Interviewer: The target is an acetyltransferase, a ribosomal protein N-acetylase: MKIHIVTDRLLMRDMMDEDAQGMFAMDSDAEVHKFLGNKPIATLQEAQKIIASIKQQYIDNGIGRWAVVEKESGDFIGWSGFRLITDVVNERTQYYDLGYRFLKKYWGKGYASETAFASLNHGFKELDFKEIVGIADVAHTASNTILKKVGLIKRNEFIYDGTLHNFYSLSKEEWRENLNK

The starting design is a 74-residue minibinder: MRRRRREREEGLTPEEREFRRKLYKEFDKIYAKLYELMVEAGLNSKENLRELAKPMKKESDELMDFLMKLFKKR

Where do they meet?

Designer: The binder's second helix lies against the target's hydrophobic M1, I3, V6 and L11. Its N-terminal end reaches the target's D8, and its third helix faces the loop from K71 to D75. Every structure and outcome here is a computed prediction, with no binding measured.

Interviewer: Binder D28 rests against target V6, and binder A53 against target K71. What about D28->L with A53->K?

Designer: Computed binding goes down sharply, and the binder has no reliable placement. Leucine removes an acid near K71 while lysine adds a like charge, so electrostatics may be responsible, but the edits are not separated.

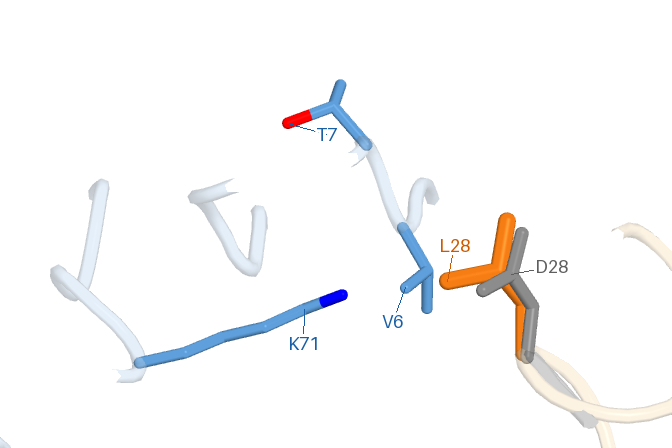
D28->L near target V6, T7 and K71, with the old side chain gray, the new one orange and target residues blue. These views use one predicted model apiece and draw its polar contacts as dashes; the discussion ignores those that don't recur across predictions.

Interviewer: Binder Y35 touches target M1, I3 and L11 and hydrogen-bonds to R13. What if Y35->E accompanies D28->Y?

Designer: The pair is predicted to impair binding greatly, so the start remains the running best. The docking is uncertain. Glutamate probably suits that hydrophobic patch poorly, though tyrosine at 28 could also contribute.

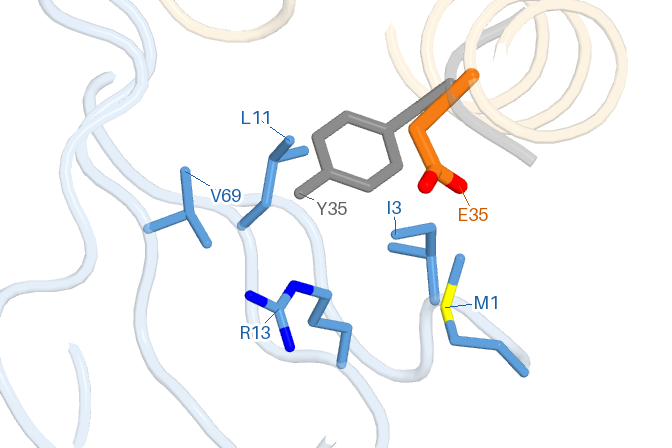
Y35->E among target M1, I3, L11 and R13.

Interviewer: And Y35->K alone, replacing the same ring?

Designer: There is a large drop in computed binding. No dependable contacts emerge, but lysine would bring positive charge near target R13 and lose the ring's flat surface.

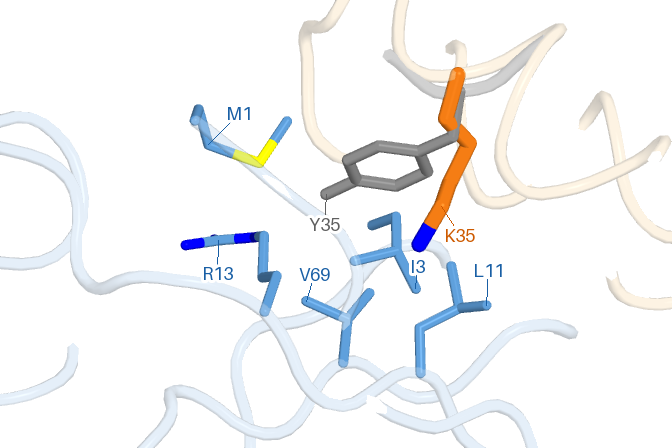
Y35->K among target M1, I3, L11 and R13.

Interviewer: What does Y35->W do at that patch?

Designer: It too is predicted to impair binding severely, leaving the placement unresolved. Tryptophan is aromatic, but may be the wrong size and shape.

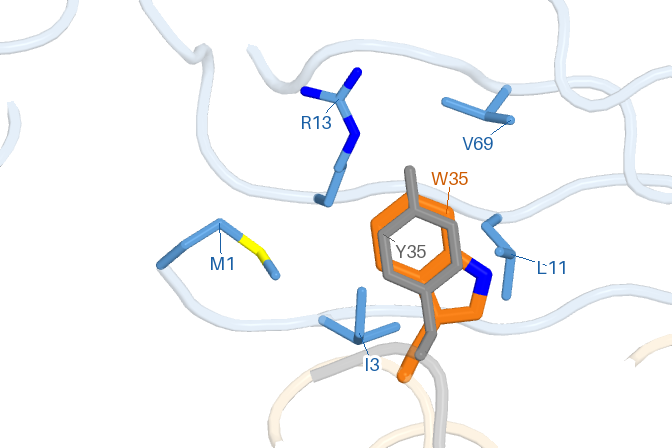
Y35->W among target M1, I3, L11 and R13.

Interviewer: And Y35->F, which removes only the hydroxyl?

Designer: Computed binding goes far down, again without a trustworthy pose. That suggests the hydroxyl matters in the starting design, perhaps through its bond to target R13.

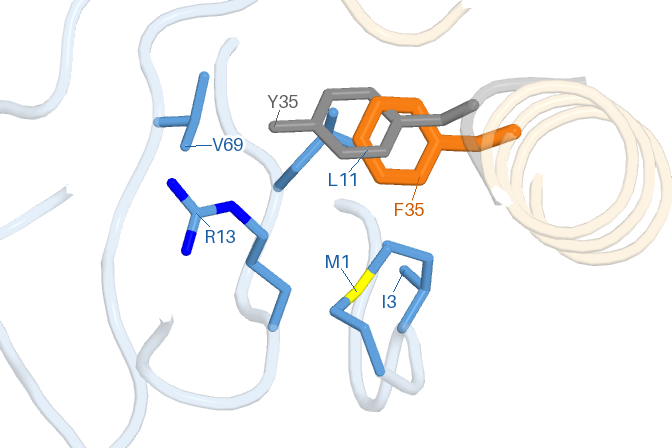
Y35->F among target M1, I3, L11 and R13.

Interviewer: Binder D28 sits against target V6. How does D28->E fare?

Designer: It is predicted to impair binding, and the arrangement becomes uncertain. The charge is unchanged, so the extra length may fit badly.

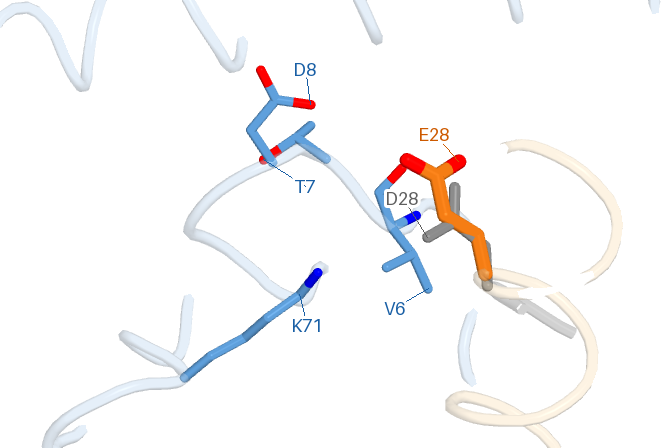
D28->E near target V6, T7, D8 and K71.

Interviewer: Binder V39 touches target M1 and M16. What about V39->M together with Y35->L?

Designer: Computed binding goes down, and the start stays the running best. With no credible pose, neither edit can be singled out, though the result fits a preference for tyrosine at 35.

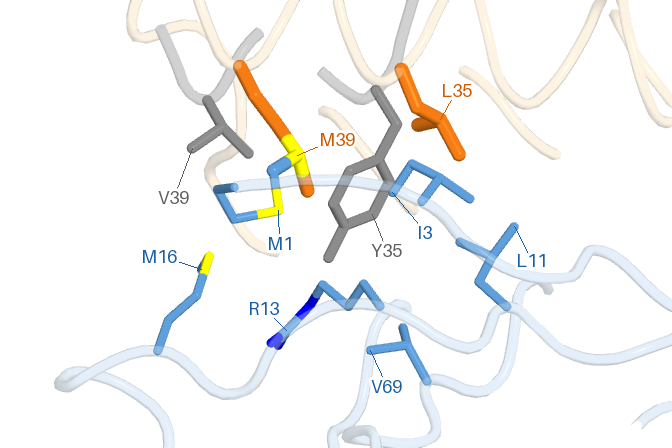
Y35->L and V39->M near target M1, I3, L11, R13 and M16.

Interviewer: Binder R3 has no stable contact, while E36 touches target I3 and hydrogen-bonds to its backbone. What follows from R3->P with E36->Q?

Designer: They are predicted to improve binding, and this candidate becomes the running best. Q36 bonds to the backbone of target M1, while P3 has no lasting contact. Binder D28 gains a salt bridge to target K71, which binder A53 leaves. Glutamine can donate as well as accept hydrogen bonds, which may suit exposed backbone, and proline may steady the start of the first helix. Either could contribute.

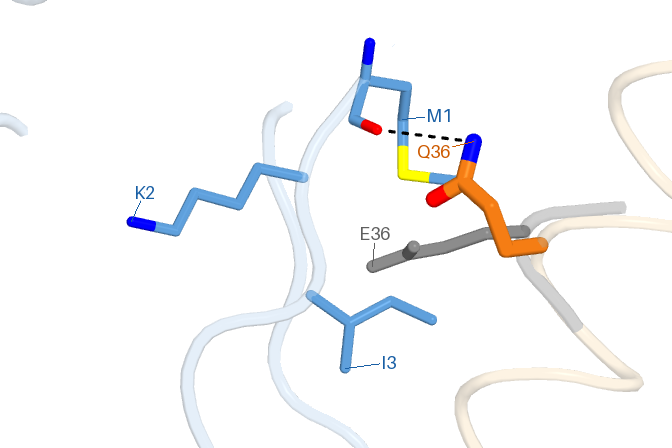
E36->Q beside target M1, K2 and I3.

Interviewer: Binder L23 makes no regular contact with the target. What about L23->V?

Designer: Computed binding holds level, so the edit is not kept. V23 also stays clear of the target. Binder R5 gains a backbone hydrogen bond to target D8 and A53 returns to K71, apparently to little effect.

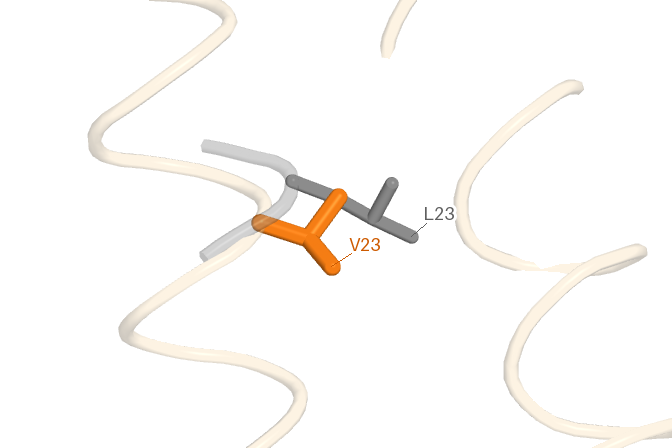
L23->V, with no target residue close enough to draw.

Interviewer: The binder's own M1 grazes target K149, and its L49 grazes K71 and G74. How do M1->W and L49->T do?

Designer: Together they are predicted to impair binding. W1 only brushes target R9, and T49 rests on G74. The third helix gains contacts with that loop, but binder R5 loses its salt bridge to target D8. That loss may contribute, though neither edit is isolated.

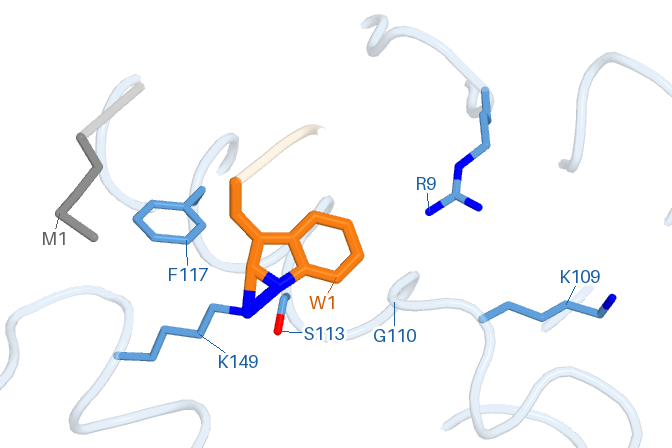
Binder M1->W with target R9, F117 and K149.

Interviewer: In the running best, binder R2 has no persistent partner. What does R2->S do?

Designer: Computed binding is essentially unchanged, and the edit is set aside. S2 lies against target D8 and hydrogen-bonds to it, but an exposed bond competes with water and may add little.

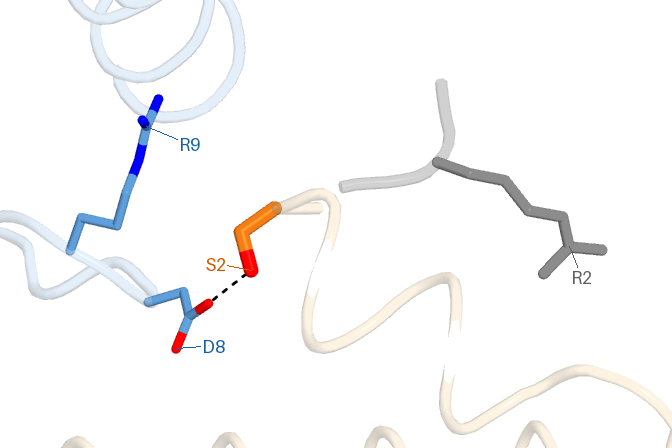
R2->S beside target D8 and R9.

Interviewer: Binder R5 forms a salt bridge with target D8 and lies near the like-charged K71, while Y35 occupies its patch. What about R5->Y with Y35->H?

Designer: Down goes computed binding. Y5 makes no stable contact. H35 keeps target I3 and L11 but loses M1 and R13, perhaps because its ring is smaller. Either edit could be costly.

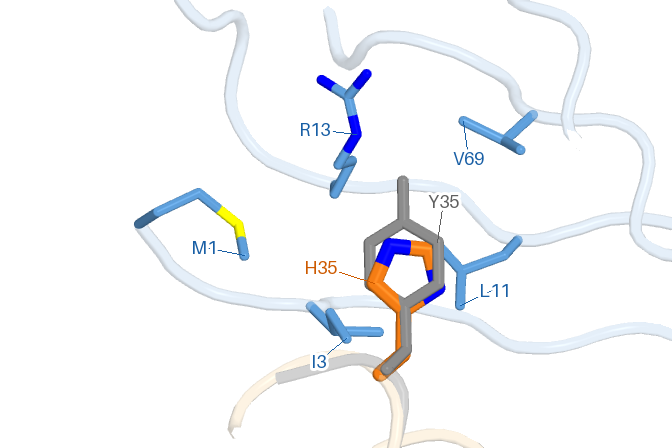
Y35->H among target M1, I3, L11 and R13.

Interviewer: And R5->L with L49->F, at those same contacts with target D8, K71 and G74?

Designer: Predicted binding stays about the same, as does the running best. L5 only skims D8, F49 only skims the loop, and binder N44 loses a hydrogen bond to target E18. Binder R6 takes over the salt bridge to D8, which suggests that neighboring arginines can cover for each other.

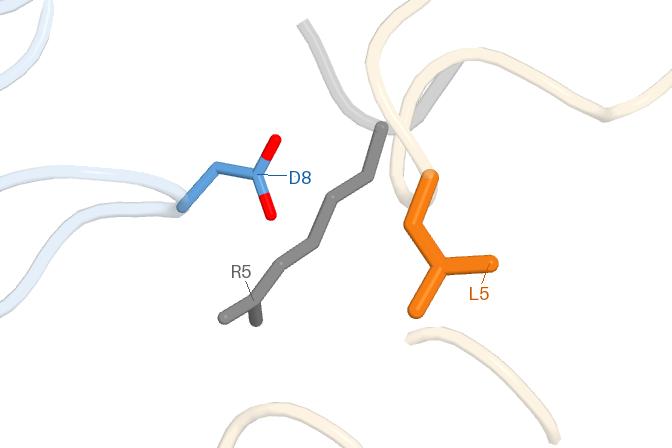
R5->L beside target D8.

Interviewer: Binder R50 leans on target S73. What happens with R50->I?

Designer: Computed binding goes up, giving a new running best. I50 lies along target E72, S73 and G74, and the pose shifts. Binder R4 forms salt bridges with target D8 and E114, while R5 leaves D8. A compact hydrophobic side chain probably seats against this loop better than flexible arginine, though the shift may contribute.

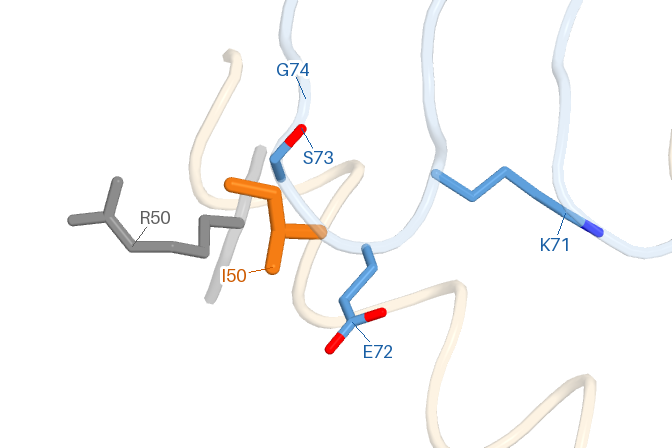
R50->I against target K71, E72, S73 and G74.

Interviewer: Binder V39 now touches target M1 and I3. What about V39->A?

Designer: That is predicted to impair binding. A39 scarcely reaches M1, and binder I50 loses target E72 and G74. Valine's bulk seems to fill the hydrophobic contact and help seat the neighboring helix.

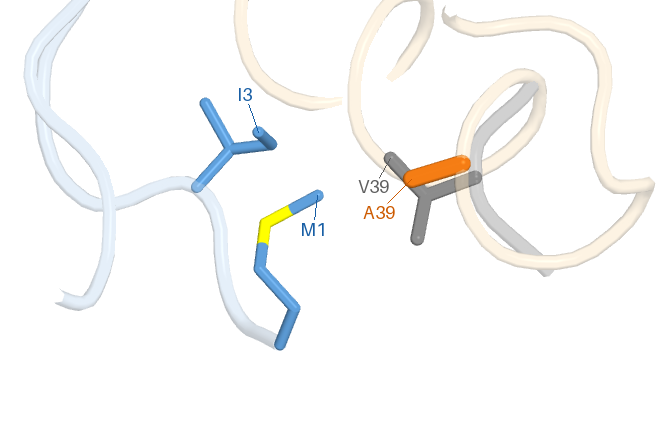
V39->A beside target M1 and I3.

Interviewer: Binder K29 forms a salt bridge with target E126 near K125, and A32 touches target V6. How do K29->H and A32->L fare?

Designer: Computed binding goes down with this pair. L32 reaches target I3, H4 and V6, but H29 loses the salt bridge and binder Q36 comes off I3. The lost charge pair or crowding by leucine could explain it.

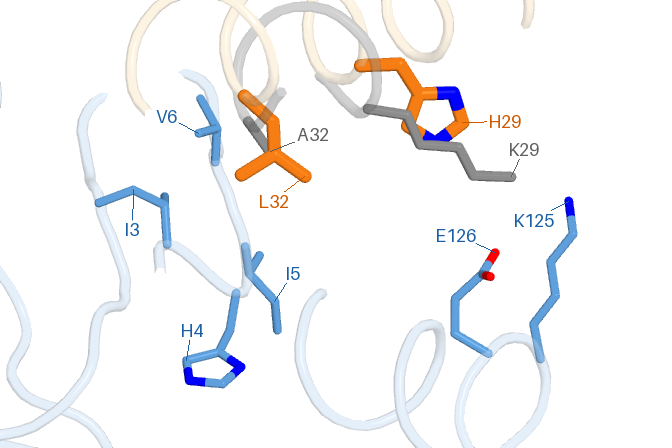
A32->L and K29->H with target I3, H4, V6, K125 and E126.

Interviewer: Neither binder R2 nor K22 holds a regular contact. What about R2->S with K22->E?

Designer: The combination is predicted to improve binding and becomes the running best. S2 hydrogen-bonds to target D8 and touches R9, while E22 just reaches K125. Binder P3 meets R9 and R5 regains its salt bridge to D8, although R4 loses E114. Removing positive charge near target R9 and K125 may help. R2->S alone was neutral on an earlier design, but that does not establish K22->E as the cause.

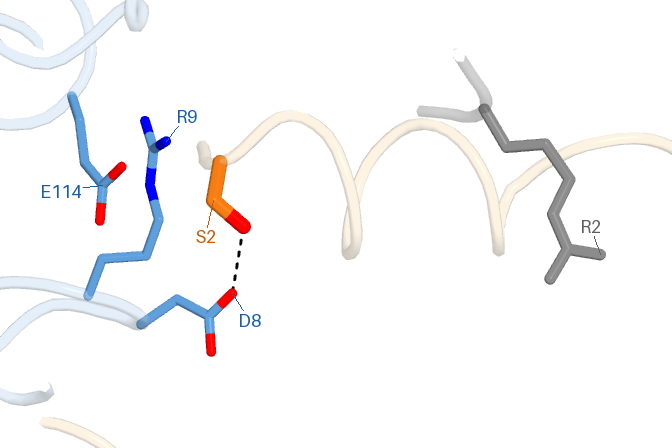
R2->S near target D8, R9 and E114.

Interviewer: Which design is best overall?

Designer: That last candidate, carrying R2->S, R3->P, K22->E, E36->Q and R50->I. Its computed binding is far above the start's, and its interface is predicted with confidence: MSPRRREREEGLTPEEREFRRELYKEFDKIYAKLYQLMVEAGLNSKENLIELAKPMKKESDELMDFLMKLFKKR

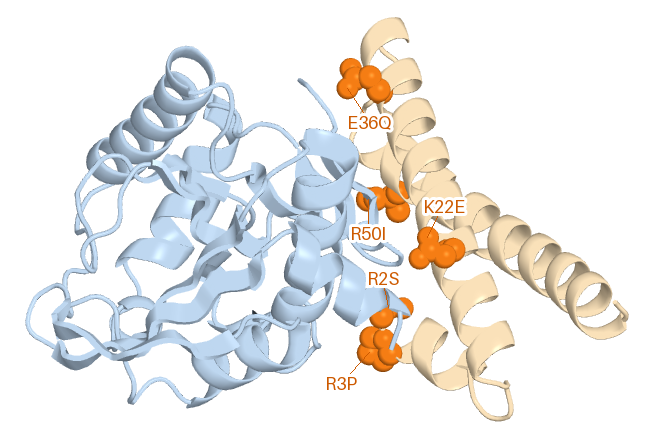
The final complex, with the target pale blue, the binder pale orange and side chains that differ from the start as orange spheres.

Interviewer: What does this target want from a binder?

Designer: The predictions favor a closely fitted hydrophobic center. Binder Y35 covers target I3, V6 and L11, and no tested replacement succeeds, even though its bond to R13 is absent from the final model. Valine at 39 covers target M1 and I3, and isoleucine at 50 suits the E72 to G74 loop. Less certainly, they favor alanine at 32 beside V6 and glutamine at 36 for the target's N-terminal backbone.

Around that center, the favored design keeps short, acidic D28 and matches charges: binder R4 and R5 with target D8, E26 with K125, K29 with E126, and K46 with D75. The predictions argue against replacing Y35, lengthening D28 or shrinking V39, and against assuming that an added contact means tighter binding.